Biochemist: What surface of the target does the binder cover?

Structural biologist: A patch of helices, loops and strands on a ferredoxin from Thermoanaerobacteraceae. All structures and binding outcomes here are computed, not measured.

Biochemist: The target sequence is MHIKVDISLCSNCRACLLACSMKNFETYNPKLSLMDIRETDSIYTDVVTCIQCKNAACIRVCPSNAIKRNNGVVKIDKEKCIGCGICTEYCPQGVVRLISKKAFKCELCEGNPACVQVCSTGAISYQP

The starting antibody Fv, numbered sequentially along each chain, is VH: EVQLQQSGAELVRPGASVKLSCTTSGFTFTRVIMHWVKQRPEQGLEWIGRLRTWDRDIKYDPKFQGKATITVDTSSNTAYLHLSSLTSEDTAVYYCDGPRRGTPIDYWGPGTSVTVSS VL: DIVMTQSPSSLTVTTGEKVTMTCKSSQSYPEDDDKIPLLTWYQQKPGQSPKLLIYWASDRHSGVPDRFTGSGSGTDFTLSISGVQAEDLAVYYCQNEQSTPHTFGAGTKLELK

Co-folded model of the target and the binder:
Amino acid sequence: MHIKVDISLCSNCRACLLACSMKNFETYNPKLSLMDIRETDSIYTDVVTCIQCKNAACIRVCPSNAIKRNNGVVKIDKEKCIGCGICTEYCPQGVVRLISKKAFKCELCEGNPACVQVCSTGAISYQP
Amino acid sequence: EVQLQQSGAELVRPGASVKLSCTTSGFTFTRVIMHWVKQRPEQGLEWIGRLRTWDRDIKYDPKFQGKATITVDTSSNTAYLHLSSLTSEDTAVYYCDGPRRGTPIDYWGPGTSVTVSS
Amino acid sequence: DIVMTQSPSSLTVTTGEKVTMTCKSSQSYPEDDDKIPLLTWYQQKPGQSPKLLIYWASDRHSGVPDRFTGSGSGTDFTLSISGVQAEDLAVYYCQNEQSTPHTFGAGTKLELK
């Protein structure tokens, strides 16, 4: 299970960032999105989020065992997370974030991804 | 293919400053952590610091605070190491190391030789 | 700061021998069975940049021959080379990645007869 992005279909509307931040943090703030839009030179767009890696580095490096796979989804237990930030260094997509001394990443919105629901072009899809 | 190109050798006087560059290709520059490493002649490796390219977060070894400054230009896929107030102890080869992380894919530049002489 | 102490400082061996070198950390790495020590080994051949050899104490980097084995826990880590070959002439460095600064050991120089 993971989010797939086809950048060739992306309209750059950025609705996905707002939907993600609202779903996960109850606020419309793209800077709190767990989906990241990366631009090089204003011409190149790359849209990245957690791909639920099969051999997840974030699980392997977490010193407090806060990161575990549950039903194919890599989840972070905020109660066990000590805020060390090691997982942010080892994520191959660079999409694990440290917010208020806790680690956050896309966890597929309980199987109902808000970013997929708002993407009008179908650039963002859910691969079960 | 991944490549890290580093700027050419520098011969500089004590007290001067130098800016070393590391230009990358063959990977998505906004998804990496760039490290800088010093190696004095006939000696081991010293970690200077690292830059996360996606949020520009930087950490240094405390002994290089005030000596080294790491910067980045994402439009040119280039990381920089600025060394100030040079002394003979700064004579070394300086490497950039730009891995894709996660499964450590690790690529080192060829190094830039800096010689500080009076 | 974590000090990484490598021994021996040099080794001289013949092709086909097994070699073992150690890296001791001044602070203990996590020893739980489900935790990974963030300890890295590099190989630096004469006149070349370092190359990643072993990461997470025991995982071989892509393309690294099976004769290289990393192991260890706590404060004691080992790099072993079974059946040393001529191309293994290098200095081997360990590096702490568990915490910043990411300090290196002083290196172990492998020489061949």

Each trial mutates the incumbent, the best design so far. Is heavy-chain R52A/light-chain Q98L likely to make the binder stickier?

Structural biologist: The starting design has no reliable placement on the target, so I cannot say what Arg52 in CDR-H2 or Gln98 in CDR-L3 touches. The variant is likely less sticky. It trades two polar side chains for nonpolar ones and is equally hard to place.

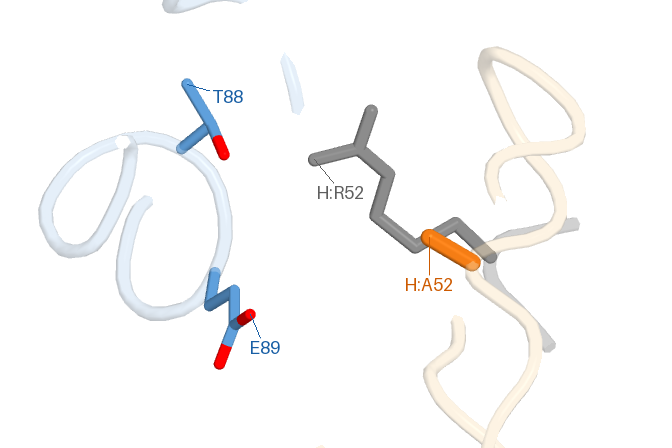
Heavy-chain R52A with target Thr88 and Glu89, showing the old side chain in gray, the new in orange and target residues in blue. Each close-up shows one of several predicted models, with close polar atoms joined by dashes; the text follows the consensus of the predictions, so the two can differ.

Biochemist: Is heavy-chain R31Y/R101I a weaker or stronger partner?

Structural biologist: These arginines, in CDR-H1 and CDR-H3, have no known contacts. Weaker, the prediction says. Two positive charges go, but without a dependable pose I cannot assign a cause.

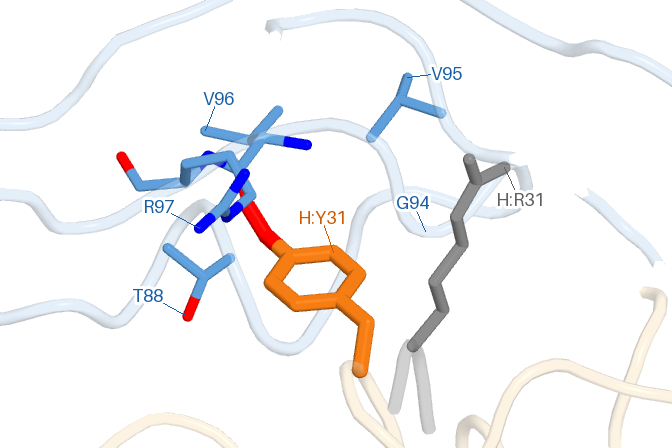
Heavy-chain R31Y with target Thr88 and Gly94 to Arg97, the old binder overlaid on the new pose.

Biochemist: Would ordering heavy-chain R50N with light-chain D59Y/E97T give me a better binder?

Structural biologist: That neutralizes charges in CDR-H2, CDR-L2 and CDR-L3, none with an established partner. No, expect a worse binder. Its position remains uncertain too.

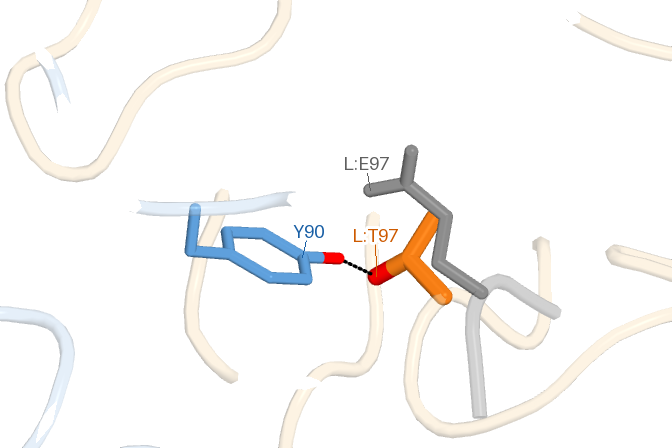
Light-chain E97T with target Tyr90.

Biochemist: Might heavy-chain R52G with light-chain L38V/D59G add stickiness?

Structural biologist: Leu38 is in CDR-L1, and all three lack assignable contacts. It is likely less sticky, and still unplaced. Every side chain shrinks, and glycines can loosen loops, though that explanation is a guess.

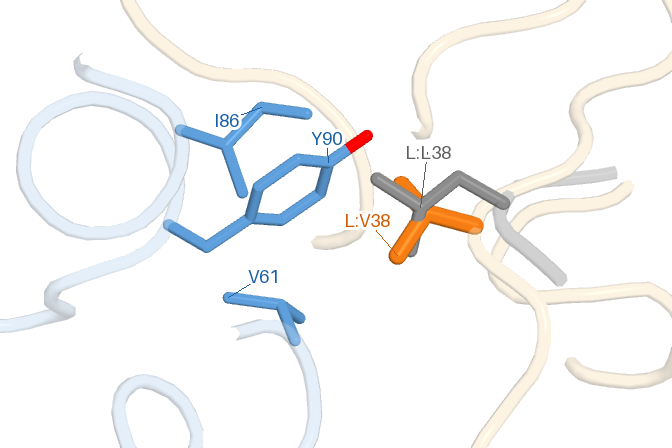
Light-chain L38V with target Val61, Ile86 and Tyr90.

Biochemist: Is heavy-chain W54Y/D55N/R56G weaker or stronger?

Structural biologist: These are consecutive CDR-H2 residues whose partners are unknown. Weaker, it appears from the modelling. No credible pose emerges, and the three effects cannot be separated.

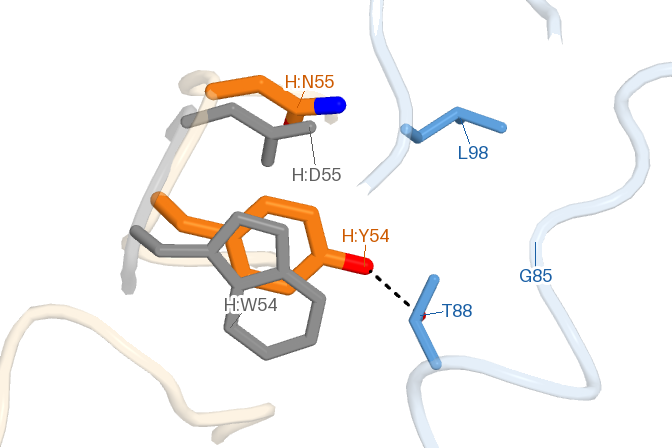
Heavy-chain W54Y/D55N with target Gly85, Thr88 and Leu98, the old binder overlaid on the new pose.

Biochemist: Would heavy-chain I33T/R101W be a better binder to order?

Structural biologist: I cannot locate CDR-H1 Ile33 or Arg101 against the target. The prediction is a worse binder. Tryptophan offers a broad packing surface, but no trustworthy interface forms around it.

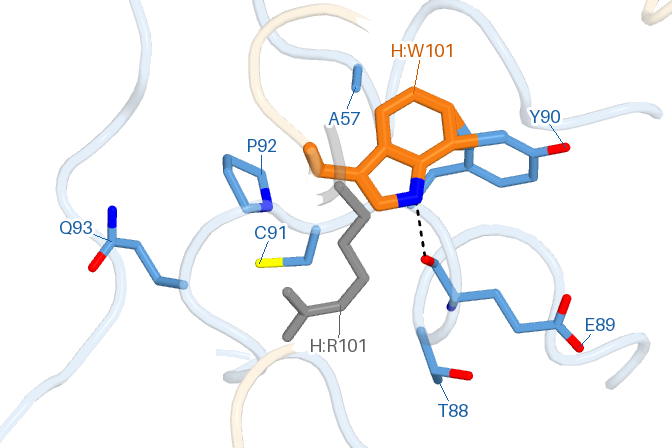
Heavy-chain R101W with target Ala57 and Thr88 to Gln93.

Biochemist: Is heavy-chain R50N/G102I likely to stick better?

Structural biologist: Arg50 and CDR-H3 Gly102 have no defined contacts. No, likely less well. Branched isoleucine restricts a backbone that glycine leaves flexible, but the docking is too uncertain to blame that.

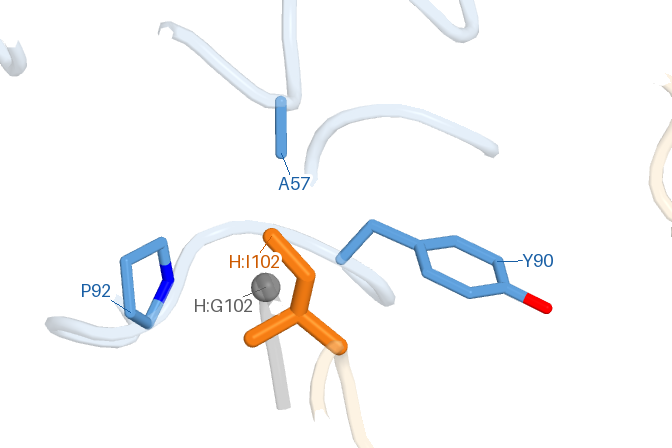
Heavy-chain G102I with target Ala57, Tyr90 and Pro92.

Biochemist: Which way does heavy-chain T30P/light-chain K35M shift the partnership?

Structural biologist: Each sits in its chain's first CDR, with contacts unresolved. Toward weaker predicted binding. Proline constrains the backbone and methionine lacks lysine's charge, but no clear pose shows whether either matters.

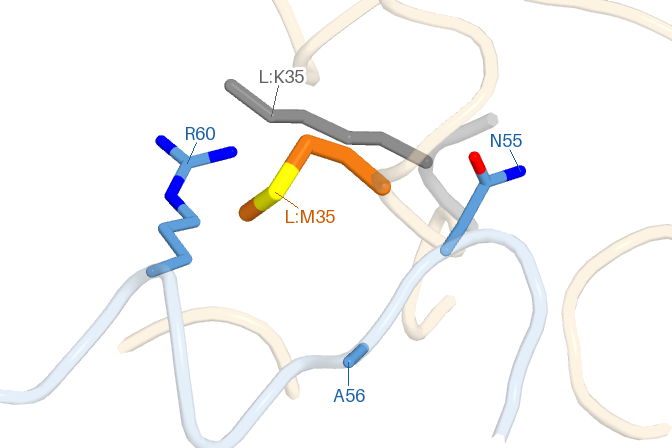
Light-chain K35M with target Asn55, Ala56 and Arg60, the old binder overlaid on the new pose.

Biochemist: Would ordering light-chain W56Y/D59R get me a better binder?

Structural biologist: Both are in CDR-L2, without identifiable partners. No, a roughly equivalent one is predicted, so the incumbent stays. A smaller aromatic and a reversed charge leave the placement unsettled.

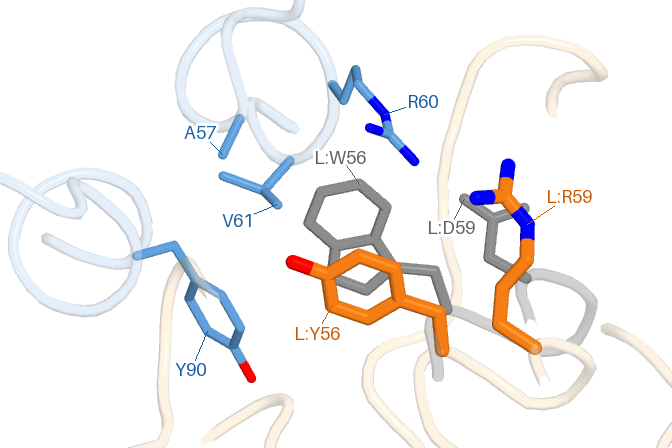
Light-chain W56Y/D59R with target Ala57, Arg60, Val61 and Tyr90.

Biochemist: Should heavy-chain G102Y/light-chain D34L be stickier?

Structural biologist: Like Gly102, Asp34 in CDR-L1 has no contacts I can trust. It is likely less sticky. The added hydrophobic surface brings no convincing fit.

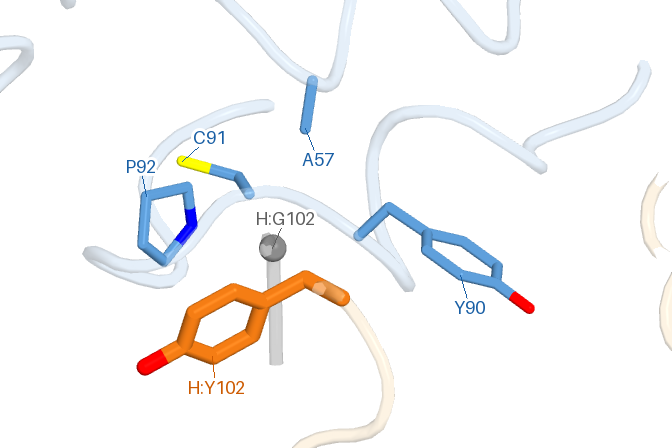
Heavy-chain G102Y with target Ala57 and Tyr90 to Pro92.

Biochemist: Does heavy-chain T30S/R50S with light-chain L38G make a weaker or stronger partner?

Structural biologist: What those three touch is undetermined. Weaker, by prediction, and again without a settled orientation. Every variant replacing Arg50 has fared worse, though always alongside other mutations.

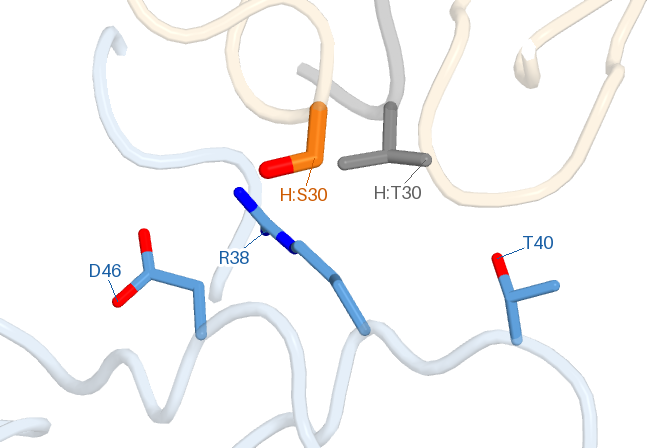
Heavy-chain T30S with target Arg38, Thr40 and Asp46.

Biochemist: Would heavy-chain G102E/light-chain D59A be a better order than the incumbent?

Structural biologist: Neither old residue has a known partner. No, expect a worse binder. A negative charge effectively moves from CDR-L2 to CDR-H3, with no firm geometry to explain the result.

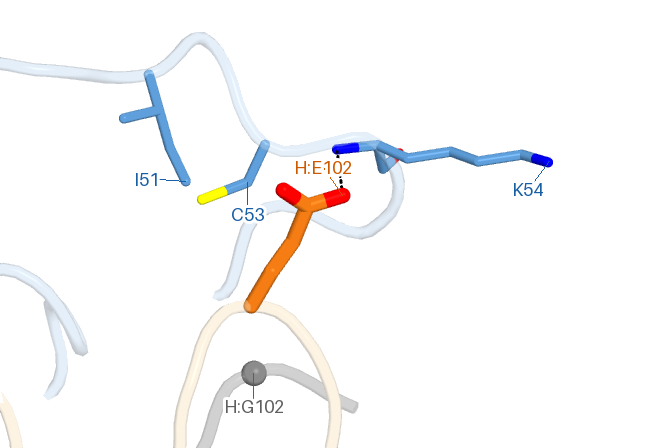
Heavy-chain G102E with target Ile51, Cys53 and Lys54, the old binder overlaid on the new pose.

Biochemist: Is heavy-chain G102P with light-chain K35H/D59R likely to be stickier?

Structural biologist: The old contacts are again unknown. No, likely less sticky. Proline removes a backbone hydrogen-bond donor and histidine is mostly uncharged, but the pose is too doubtful to implicate either.

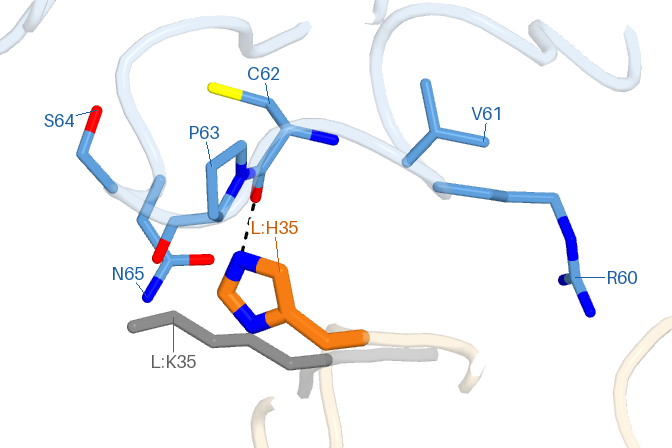
Light-chain K35H with target Arg60 to Asn65.

Biochemist: Is heavy-chain R56G/P99R/T103S a weaker or stronger partner?

Structural biologist: Arg56 in CDR-H2, and Pro99 and Thr103 in CDR-H3, have no assignable contacts. Far stronger, the prediction indicates, and this becomes the incumbent.

Now there is an interface to read. Arg99 forms a salt bridge with target Glu89 and packs against target Tyr90, both helical residues. Ser103 only grazes that pair, and Gly56 makes no lasting contact. Arginine plausibly suits the spot because its charged tip can pair with the acid while its long side chain lies against the ring. Removing proline may also reshape the loop. The three mutations arrive together, though, so none earns sole credit.

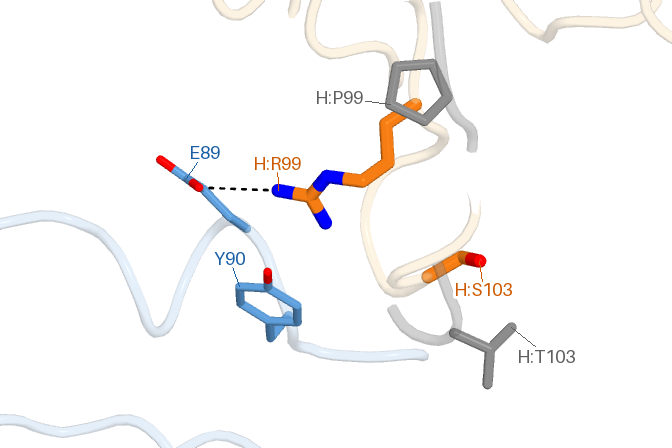
Heavy-chain P99R/T103S with target Glu89 and Tyr90, the old binder overlaid on the new pose.

Biochemist: Would ordering heavy-chain R31V/G102F/S103T give me a better binder than I now have?

Structural biologist: Arg31 sits near the like charge of target Arg38, Gly102 makes a backbone-to-backbone hydrogen bond with target Glu89, and Ser103 brushes Glu89 and Tyr90. No, a far worse binder is predicted.

Val31 has no persistent contact, and Thr103 just skims Tyr90. Phe102 keeps the backbone bond and packs against target Cys91 and Gly94. Heavy-chain Arg52 gains a hydrogen bond to the target's Cys84 backbone, while light-chain Leu38 and Gln98 settle against target Ile86 and Pro63, respectively.

However, heavy-chain Arg50 loses its salt bridge to Glu89, and heavy-chain Arg101 loses its packing and hydrogen bond at Gly94. I infer that the binder shifts, perhaps to accommodate phenylalanine, and the new contacts fail to repay those losses.

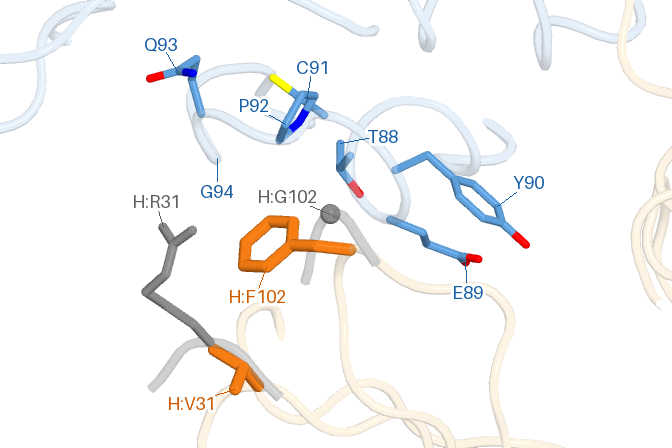
Heavy-chain G102F/R31V with target Thr88 to Gly94.

Biochemist: Is heavy-chain V32A/W54Y likely to make it stickier?

Structural biologist: Val32 in CDR-H1 has no regular target contact, while Trp54 rests against target Thr88 and Glu89. Yes, likely stickier, and both mutations carry forward into a new incumbent.

Ala32 also stays clear of the target. Tyr54 packs on Thr88 and hydrogen-bonds to both its side chain and backbone. Tyrosine's hydroxyl plausibly suits this small polar residue, although Ala32 could help indirectly. W54Y also appears in the unsuccessful fifth trial, so any benefit probably depends on the surrounding sequence.

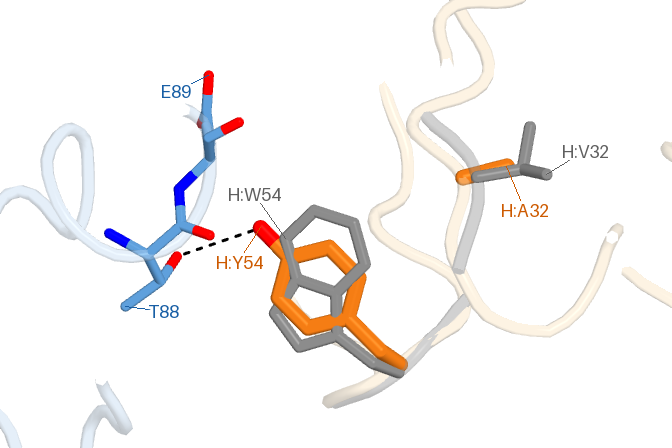
Heavy-chain W54Y/V32A with target Thr88 and Glu89.

Biochemist: Is heavy-chain Y54E/R99K a weaker or stronger partner?

Structural biologist: Tyr54 has those Thr88 contacts. Arg99 bridges to target Glu89, and both packs against and hydrogen-bonds to target Tyr90. Far weaker, it appears in the prediction.

Glu54 gives up Thr88 and lies near target Asp36, acid beside acid. Lys99 scarcely reaches Tyr90 and makes no salt bridge. Heavy-chain Arg52 gains a hydrogen bond to Thr88 but stops packing on Glu89, and heavy-chain Arg101 loses its bonds to the target's Gly94 and Val96 backbone. Repulsion at 54 and the loss of arginine's flat, multi-donor tip at 99 could both contribute. In this variant, at least, keeping the positive charge does not keep the contacts.

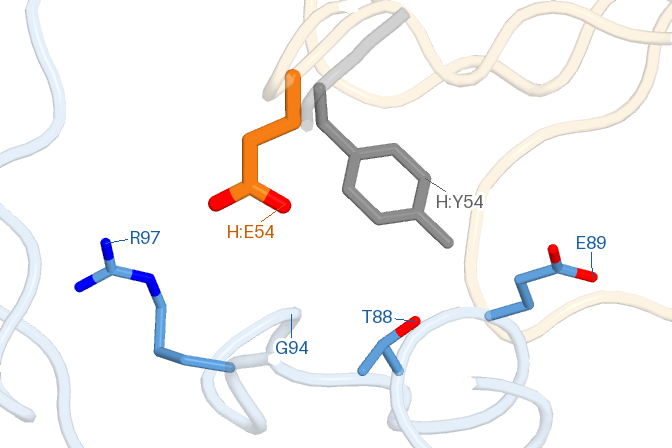
Heavy-chain Y54E with target Thr88, Glu89, Gly94 and Arg97.

Biochemist: Which design comes out best overall?

Structural biologist: The one carrying heavy-chain V32A/W54Y/R56G/P99R/T103S, with the light chain unchanged. It is predicted to bind far better than the start, with a confidently modelled interface.

Its sequence is VH: EVQLQQSGAELVRPGASVKLSCTTSGFTFTRAIMHWVKQRPEQGLEWIGRLRTYDGDIKYDPKFQGKATITVDTSSNTAYLHLSSLTSEDTAVYYCDGRRRGSPIDYWGPGTSVTVSS VL: DIVMTQSPSSLTVTTGEKVTMTCKSSQSYPEDDDKIPLLTWYQQKPGQSPKLLIYWASDRHSGVPDRFTGSGSGTDFTLSISGVQAEDLAVYYCQNEQSTPHTFGAGTKLELK

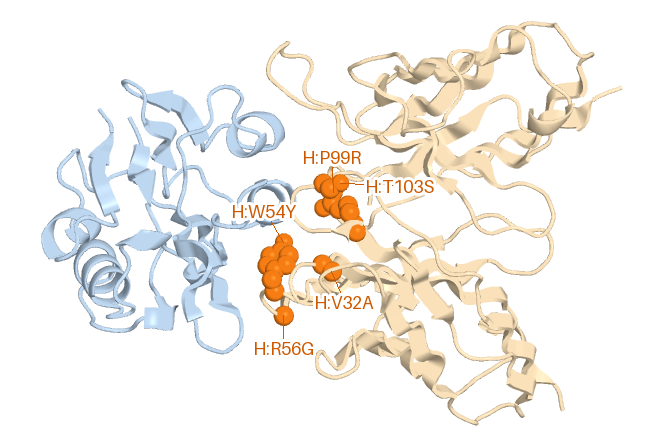
The whole final complex, with the target in pale blue, the binder in pale orange and side chains differing from the start as orange spheres.

Biochemist: So what does this target want from a binder?

Structural biologist: The predictions favor arginines around target Glu89. Heavy-chain Arg50, Arg52 and Arg99 all form salt bridges with it, while heavy-chain Ile33 packs against it and Gly102 bonds to its backbone. Heavy-chain Arg101 hydrogen-bonds to the backbone of target Thr88, Gly94 and Val96. At heavy-chain 54, they favor tyrosine, offering target Thr88 both a ring and a hydroxyl.

Target Tyr90 is met by heavy-chain Arg99 and the hydrophobic light-chain Leu38 and Trp56. Light-chain Lys35 hydrogen-bonds to target Asn65 and the backbone of Ile59 and Cys62, while light-chain Ile36 packs on target Arg60 and Val61. Heavy-chain Arg31 pairs with target Asp36, despite nearby Arg38. These roles come from the modelled structure, and no trial isolates one.

The predictions argue against stripping those interface arginines, and against pairing an acid at heavy-chain 54 with lysine at 99. They also favor leaving heavy-chain 102 as glycine, since every combination replacing it fares worse, even one that adds packing.